# Fitting a helical minibinder to an MmcQ/YjbR family protein

A surface that mixes exposed tryptophans and prolines with arginines poses an awkward chemical problem. The rings offer nonpolar area that a binder can cover, while the charged groups need water or a polar partner. A helix lying across such a site has to accommodate both, often within a single turn. The target here was an MmcQ/YjbR family DNA-binding protein from Hyphomicrobiales, possibly a single domain of it, and the binder was an 88-residue minibinder.

Target sequence: MMKSRRRPEVPKTVLARLRKACLALPETREEQAWTGTRWRIRKETFAHVLMIADGWPPAYARVAGTDGPACVLTFQSLGPRVDPETFSRAPYFRPLWRPDIVGRILDSDVDCADIAKLLTASYCLLAPKKLVEAVRAGQAADHKTRSQRKKRQ

Starting binder: MKNKRRLENEKALREARQLMLEIAQYMAKEAAQDYPSEEAAEKEFEKKFSKTLKESSKFTPAEKKKMMEEGTKAARKEIEKQQREKKQ

A model of the two together, with the target as the first chain:
Amino acid sequence: MMKSRRRPEVPKTVLARLRKACLALPETREEQAWTGTRWRIRKETFAHVLMIADGWPPAYARVAGTDGPACVLTFQSLGPRVDPETFSRAPYFRPLWRPDIVGRILDSDVDCADIAKLLTASYCLLAPKKLVEAVRAGQAADHKTRSQRKKRQ
Amino acid sequence: MKNKRRLENEKALREARQLMLEIAQYMAKEAAQDYPSEEAAEKEFEKKFSKTLKESSKFTPAEKKKMMEEGTKAARKEIEKQQREKKQ
């Protein structure tokens, strides 16, 4: 019987919310990474969730400014180029080695809609154009459906 | 005051170099996961790590060459380790 627990895992509720947002994007694959969970489109990783604990992984702990335990999400973003102040402040952190990767410390009350927008934007930076167009067309359809719902007869 | 600035710059450069080598190990783990052969994983690692070093403005060309050599050596060891663990 295995009773050992060695490292904290990404909280199940956080993982479920990230999974829902990522798998809503076409042709997304979920994989167990060397630590944590990643979501990919073709050969690109657009989202990676992992735990920092007891200062491990060391590069993440240093750039996130915590030895943990902390749940962090990394994703592609042009935000650091266009708004470096926002993406250098909590809850964000900037890995020094990649200017287009942003990290975000997640707490248990993270706004799913906010996260979904960030993950969709990350996906669209990496995915083939036709898939990006399909995602954007779905966003436009959702906006119209919401407007038609607000219209009362 | 200038000597303090030089020492702080030297410390910052050492820390940036150490982070880059740790990231090389993370890239190696990812490459080993993404490619089943050691040769393909090493080529993927070299492509990504050399691009990361090329885009850095913090290091001289000589420092980038040394870090590329050190990172590739560490990555080969990590890729070999991952391949052996998969065969178990």

All structures and outcomes described here were predicted by a model, and none was measured in an experiment.

In the starting model, the binder's first helix made most of the contacts. Its Leu19 and Glu22 lay against a target helix bearing Pro58, Ala59 and Arg62. Further along, binder residues Tyr26, Lys29 and Glu30 surrounded the target's Trp34, and binder Asp34 paired with target Arg38. Each mutant was built on the best design so far, called the reference, and compared with it.

## The first helix, from the Trp34 loop to Arg62

K29L+Q33Y was predicted to improve binding greatly. Binder Gln33 had made a hydrogen bond to the backbone of target Gln32, whereas the new tyrosine lay across Gln32, Ala33 and Trp34. Leu29 touched Trp34, as the lysine had, but without carrying a charge. Elsewhere, binder Glu22 gained a salt bridge to target Arg62 and a contact with Ala59, while binder Tyr26 left Pro57 and Ala59 and formed a hydrogen bond to Trp97. Better nonpolar cover for the Trp34 loop is a plausible explanation, although the credit could not be divided between the mutations. This mutant became the reference.

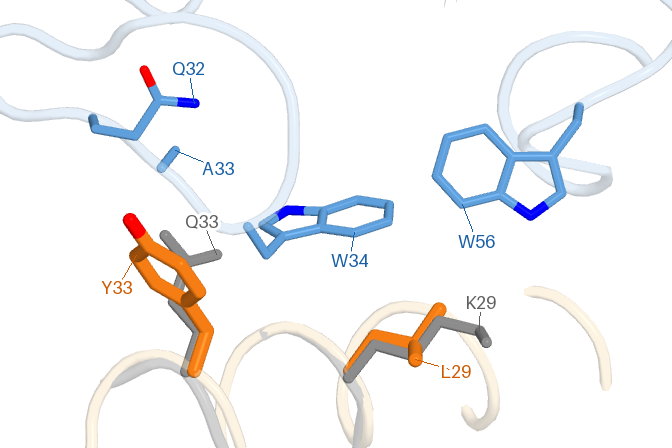
K29L+Q33Y near target Gln32, Ala33, Trp34 and Trp56, with the old binder laid onto the new pose, old side chains in gray, new ones in orange and target residues in blue. Dashes in these pictures mark polar contacts in a single prediction; the text goes by what most predictions agree on, which may be fewer bonds.

E22N scored far below the reference. The binder's glutamate had rested against target Pro58 and Ala59 while pairing with Arg62. Asparagine is shorter and neutral, so it could not supply that salt bridge, which may have been the decisive loss. The model could no longer place the binder reliably, and Glu22 was kept.

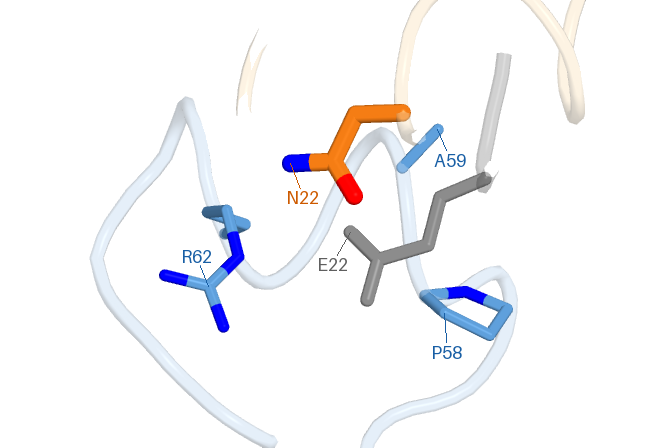
E22N with target Pro58, Ala59 and Arg62.

With E30D+D34N, predicted affinity was much lower. Binder Asp30 retained the glutamate's contact with target Trp34 and its salt bridge to Arg38, and added a hydrogen bond to the Trp34 backbone. Binder Asn34, however, lost the aspartate's salt bridge to Arg38 and only grazed the target. The binder also shifted: Tyr26 moved from Trp97 back toward Pro57 and Ala59, and Tyr33 came off Trp34. Either the shorter side chain or the missing charge could have caused this, and neither mutation was adopted.

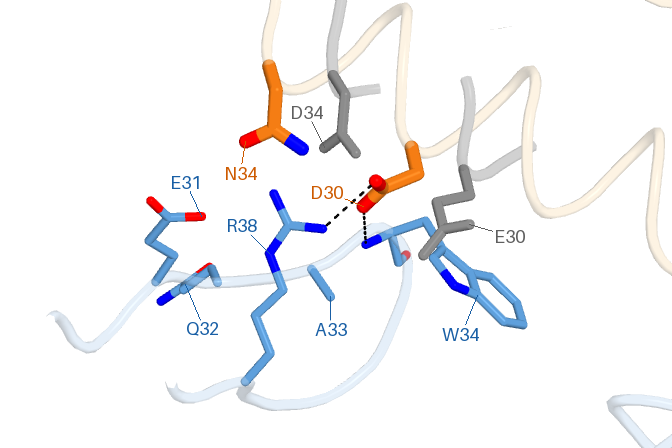
E30D+D34N with target Glu31, Gln32, Ala33, Trp34 and Arg38.

Y33I was predicted to be very harmful. The binder's tyrosine had spanned target Gln32, Ala33 and Trp34, and with isoleucine no dependable binding arrangement emerged. Isoleucine is hydrophobic, but it is compact and branches close to the backbone. The position therefore seemed to need the reach and flat face of a ring, and Tyr33 stayed.

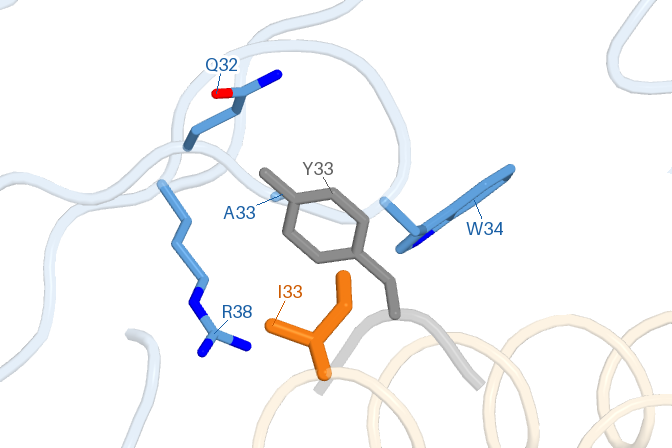
Y33I with target Gln32, Ala33, Trp34 and Arg38.

E22F was predicted to impair binding severely, and it left the binder's position uncertain. A phenyl ring might in principle cover target Pro58 or stack against Arg62, but it cannot reproduce the glutamate's ion pair. Since a small amide and a large ring had both fared badly, the negative charge looked like the important feature. The reference was unchanged.

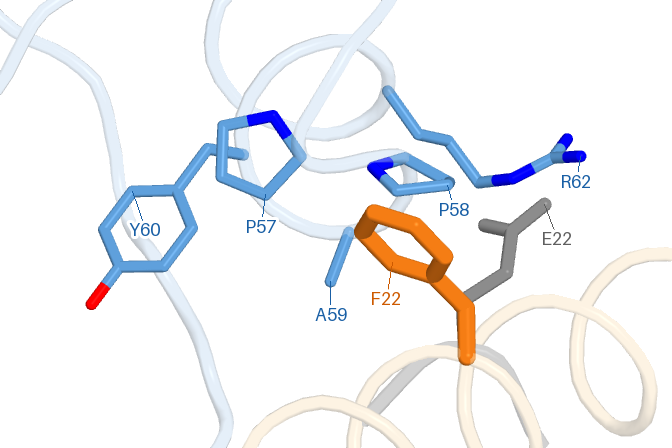
E22F laid onto the earlier design's pose, with target Pro57, Pro58, Ala59, Tyr60 and Arg62.

E30I also scored far below the reference. Binder Glu30 had touched target Trp34 and formed a salt bridge with Arg38, while the isoleucine mutant had no trustworthy placement from which to read contacts. A rigid, branched, nonpolar group may fit poorly where a tryptophan borders a charged residue. This mutant could not separate shape from polarity, and it was discarded.

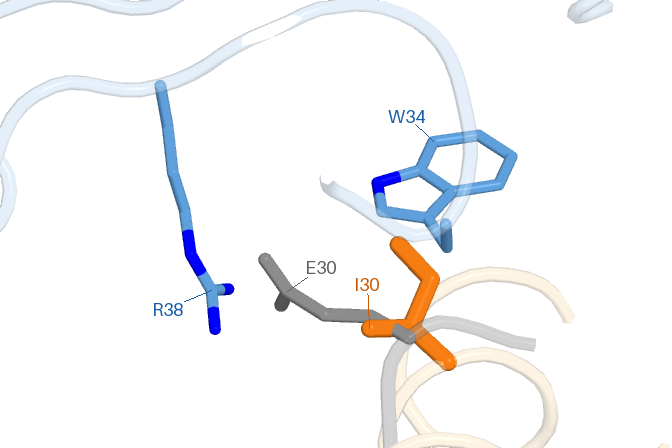
E30I laid onto the earlier design's pose, with target Trp34 and Arg38.

## The second helix and the Trp97 loop

K51Y was predicted to be helpful. Lys51, on the binder's second helix, had made no lasting contact with the target, but the tyrosine settled against target Pro99. Aromatic faces pair well with proline rings, so the gain probably came from extending the interface along the loop where binder Thr52 already met Trp97. The mutation was carried forward, making K29L+Q33Y+K51Y the reference.

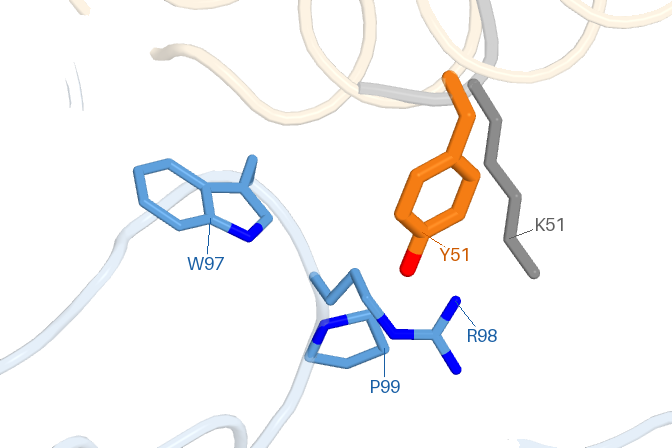
K51Y with target Trp97, Arg98 and Pro99.

## Around Trp34 and the edges of the interface

For L29H, predicted affinity was lower. The binder's histidine still touched target Trp34, as leucine had, so the contacts alone did not explain the drop. One possibility is that the more polar imidazole was costlier to remove from water and made a poorer cover for the indole. Leu29 was retained.

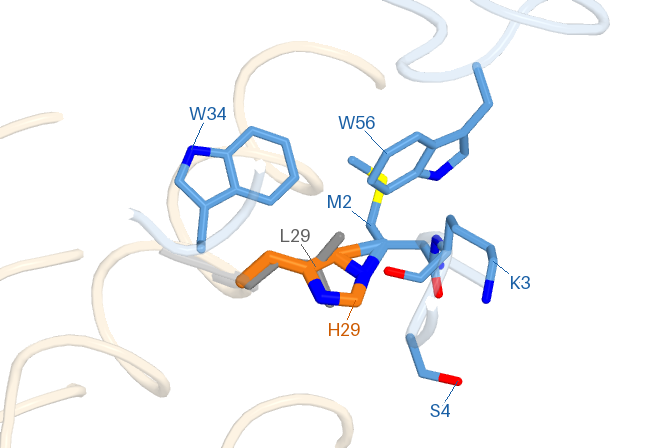
L29H with target Met2, Lys3, Ser4, Trp34 and Trp56.

Q25D+D34N was predicted to be strongly harmful. Binder Gln25 had only brushed target Pro58, binder Asp34 had paired with Arg38, and the mutant could not be docked with any certainty. D34N had now appeared in two heavily penalized pairs, which cast suspicion on the loss of its charge without proving the case. Aspartate is also a poor residue for the middle of a helix, so Q25D may have contributed. Both were dropped.

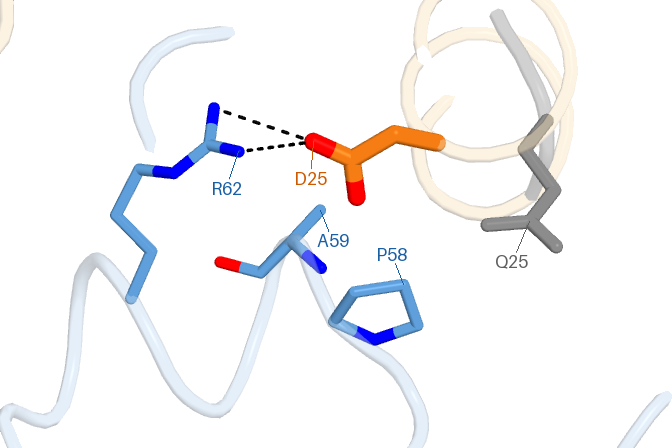
Q25D with target Pro58, Ala59 and Arg62.

E55A was predicted to be harmless, scoring about level with the reference. Neither glutamate nor alanine at this position on the binder's second helix had a persistent target contact. Alanine suits a helix, and there was apparently nothing at the interface to lose. With no gain either, the reference kept Glu55.

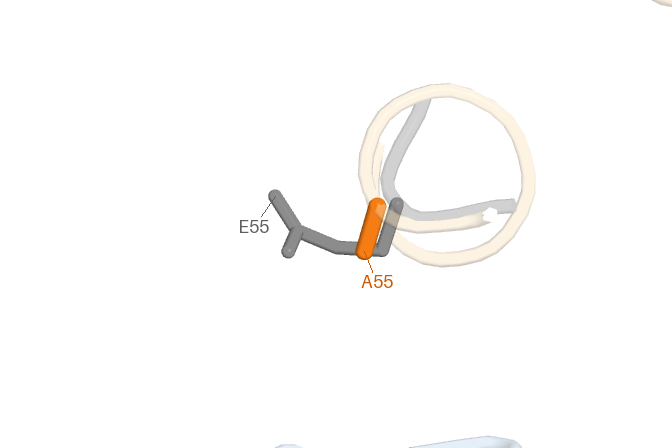
E55A, with no target residue close enough to be drawn.

L29H+K48A scored far below the reference, and the binder's placement became unreliable. The mutant again replaced the leucine beside target Trp34, while binder Lys48 had had no regular partner on the target. The drop exceeded that for L29H alone, suggesting that K48A added harm in this combination, though the contacts did not reveal how. Neither mutation was kept.

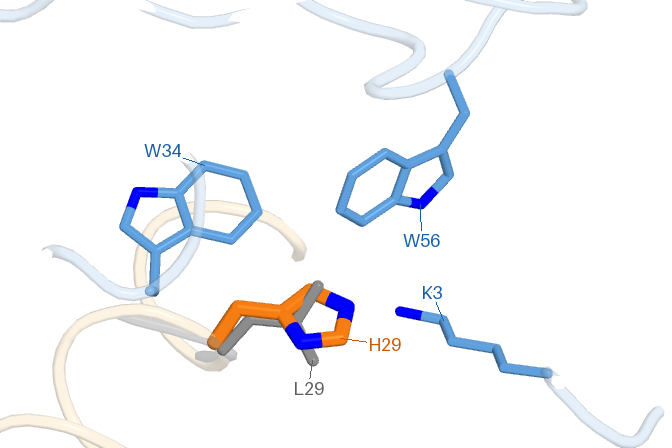
L29H laid onto the earlier design's pose, with target Lys3, Trp34 and Trp56.

## Between the tryptophans and along the Arg62 helix

I23S+Y26N was predicted to impair binding. Binder Ser23 still touched target Trp97, as isoleucine had. Binder Asn26 kept the tyrosine's contacts with Trp34 and Tyr60 but lost both its contact with Trp97 and its hydrogen bond to that residue. A new salt bridge between binder Glu30 and target Arg98 did not make up the difference. Small polar side chains probably filled this aromatic pocket less well, although their individual effects were unresolved. The reference stood.

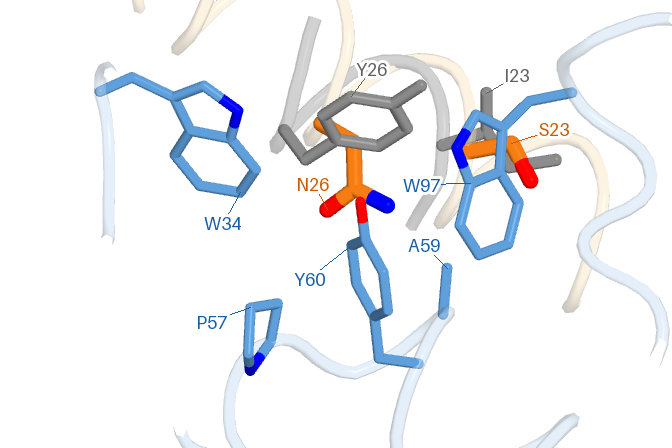
I23S+Y26N with target Trp34, Pro57, Ala59, Tyr60 and Trp97.

Y26M+E30K left predicted affinity essentially unchanged. Binder Met26 reached target Trp34, Tyr60 and Trp97, as tyrosine had, but without the hydrogen bond. Binder Lys30 stayed against Trp34 despite bringing a positive charge near Arg38. Meanwhile, binder Leu19 gained a contact with target Leu96, and binder Tyr33 formed a hydrogen bond to the Gln32 backbone.

The result suggested that nonpolar bulk mattered more than the hydroxyl at position 26. It also argued against a strict need for negative charge at position 30, since glutamate and lysine share a long, flexible, polar-tipped chain that aspartate and isoleucine lack. The two mutations might have offset each other, however, and the pair was not adopted.

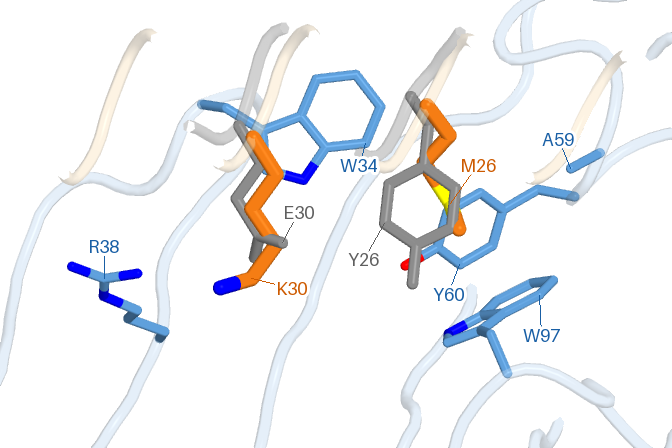
Y26M+E30K with target Trp34, Arg38, Ala59, Tyr60 and Trp97.

L19K was predicted to be very harmful. The binder's leucine had nestled against target Ala59, Arg62 and Val63, and with lysine the model found no convincing complex. Placing a positive charge on a largely nonpolar patch, next to an arginine, was the likely problem. Leu19 remained.

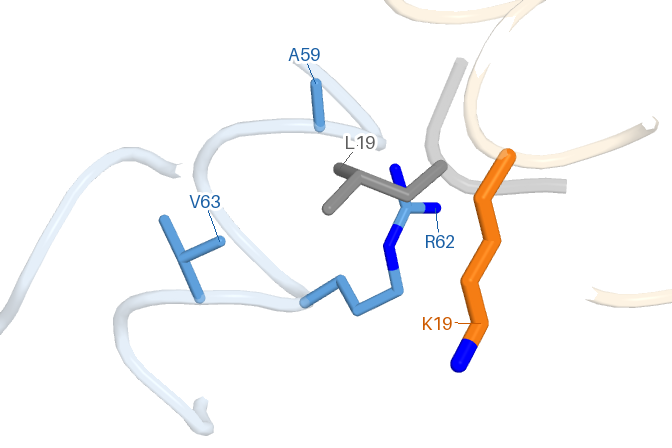
L19K with target Ala59, Arg62 and Val63.

With E22A, predicted affinity was far lower, and the binding position was again unresolved. Alanine removed the carboxylate that had paired with target Arg62, along with most of the chain that had lain against Pro58 and Ala59. Because alanine is small and favors helices, crowding or helix disruption was an unlikely cause. Together with E22N and E22F, this pointed to the salt bridge, and the reference kept its glutamate.

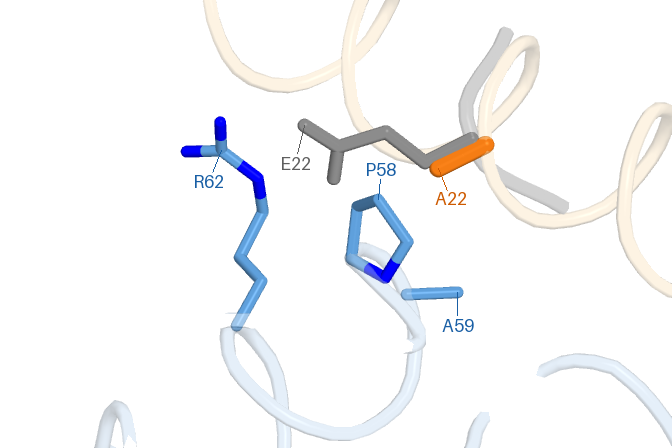
E22A laid onto the earlier design's pose, with target Pro58, Ala59 and Arg62.

## The whole interface

The best design overall carried K29L+Q33Y+K51Y. It scored far above the starting binder, and its interface was predicted with confidence.

Final binder: MKNKRRLENEKALREARQLMLEIAQYMALEAAYDYPSEEAAEKEFEKKFSYTLKESSKFTPAEKKKMMEEGTKAARKEIEKQQREKKQ

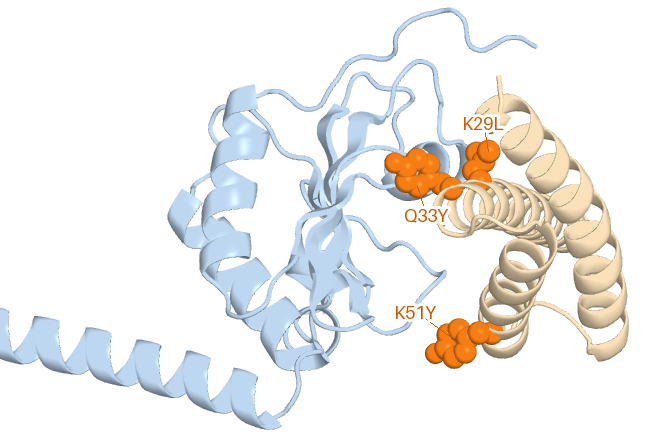
The final complex, with the target in pale blue, the binder in pale orange and the side chains that differ from the start as orange spheres.

At the target's Arg62 helix, the predictions favored a nonpolar leucine at binder position 19 and a glutamate at 22 to pair with the arginine. Among the target's aromatic rings, they favored isoleucine at 23 together with a large residue at 26, either tyrosine or, at least alongside E30K, methionine. The target's Trp34 loop was best served by leucine at 29, tyrosine at 33 and a long, flexible, polar-tipped side chain at 30. Keeping binder Asp34 opposite target Arg38 was the safer choice, though it was never tested alone. On the second helix, the predictions favored tyrosine at 51 against target Pro99, beside the Thr52 that met Trp97.

The changes to avoid, according to these predictions, were removing the charge at 22, putting lysine at 19 or histidine at 29, using isoleucine at 30 or 33, and shrinking 23 and 26 together to small polar residues.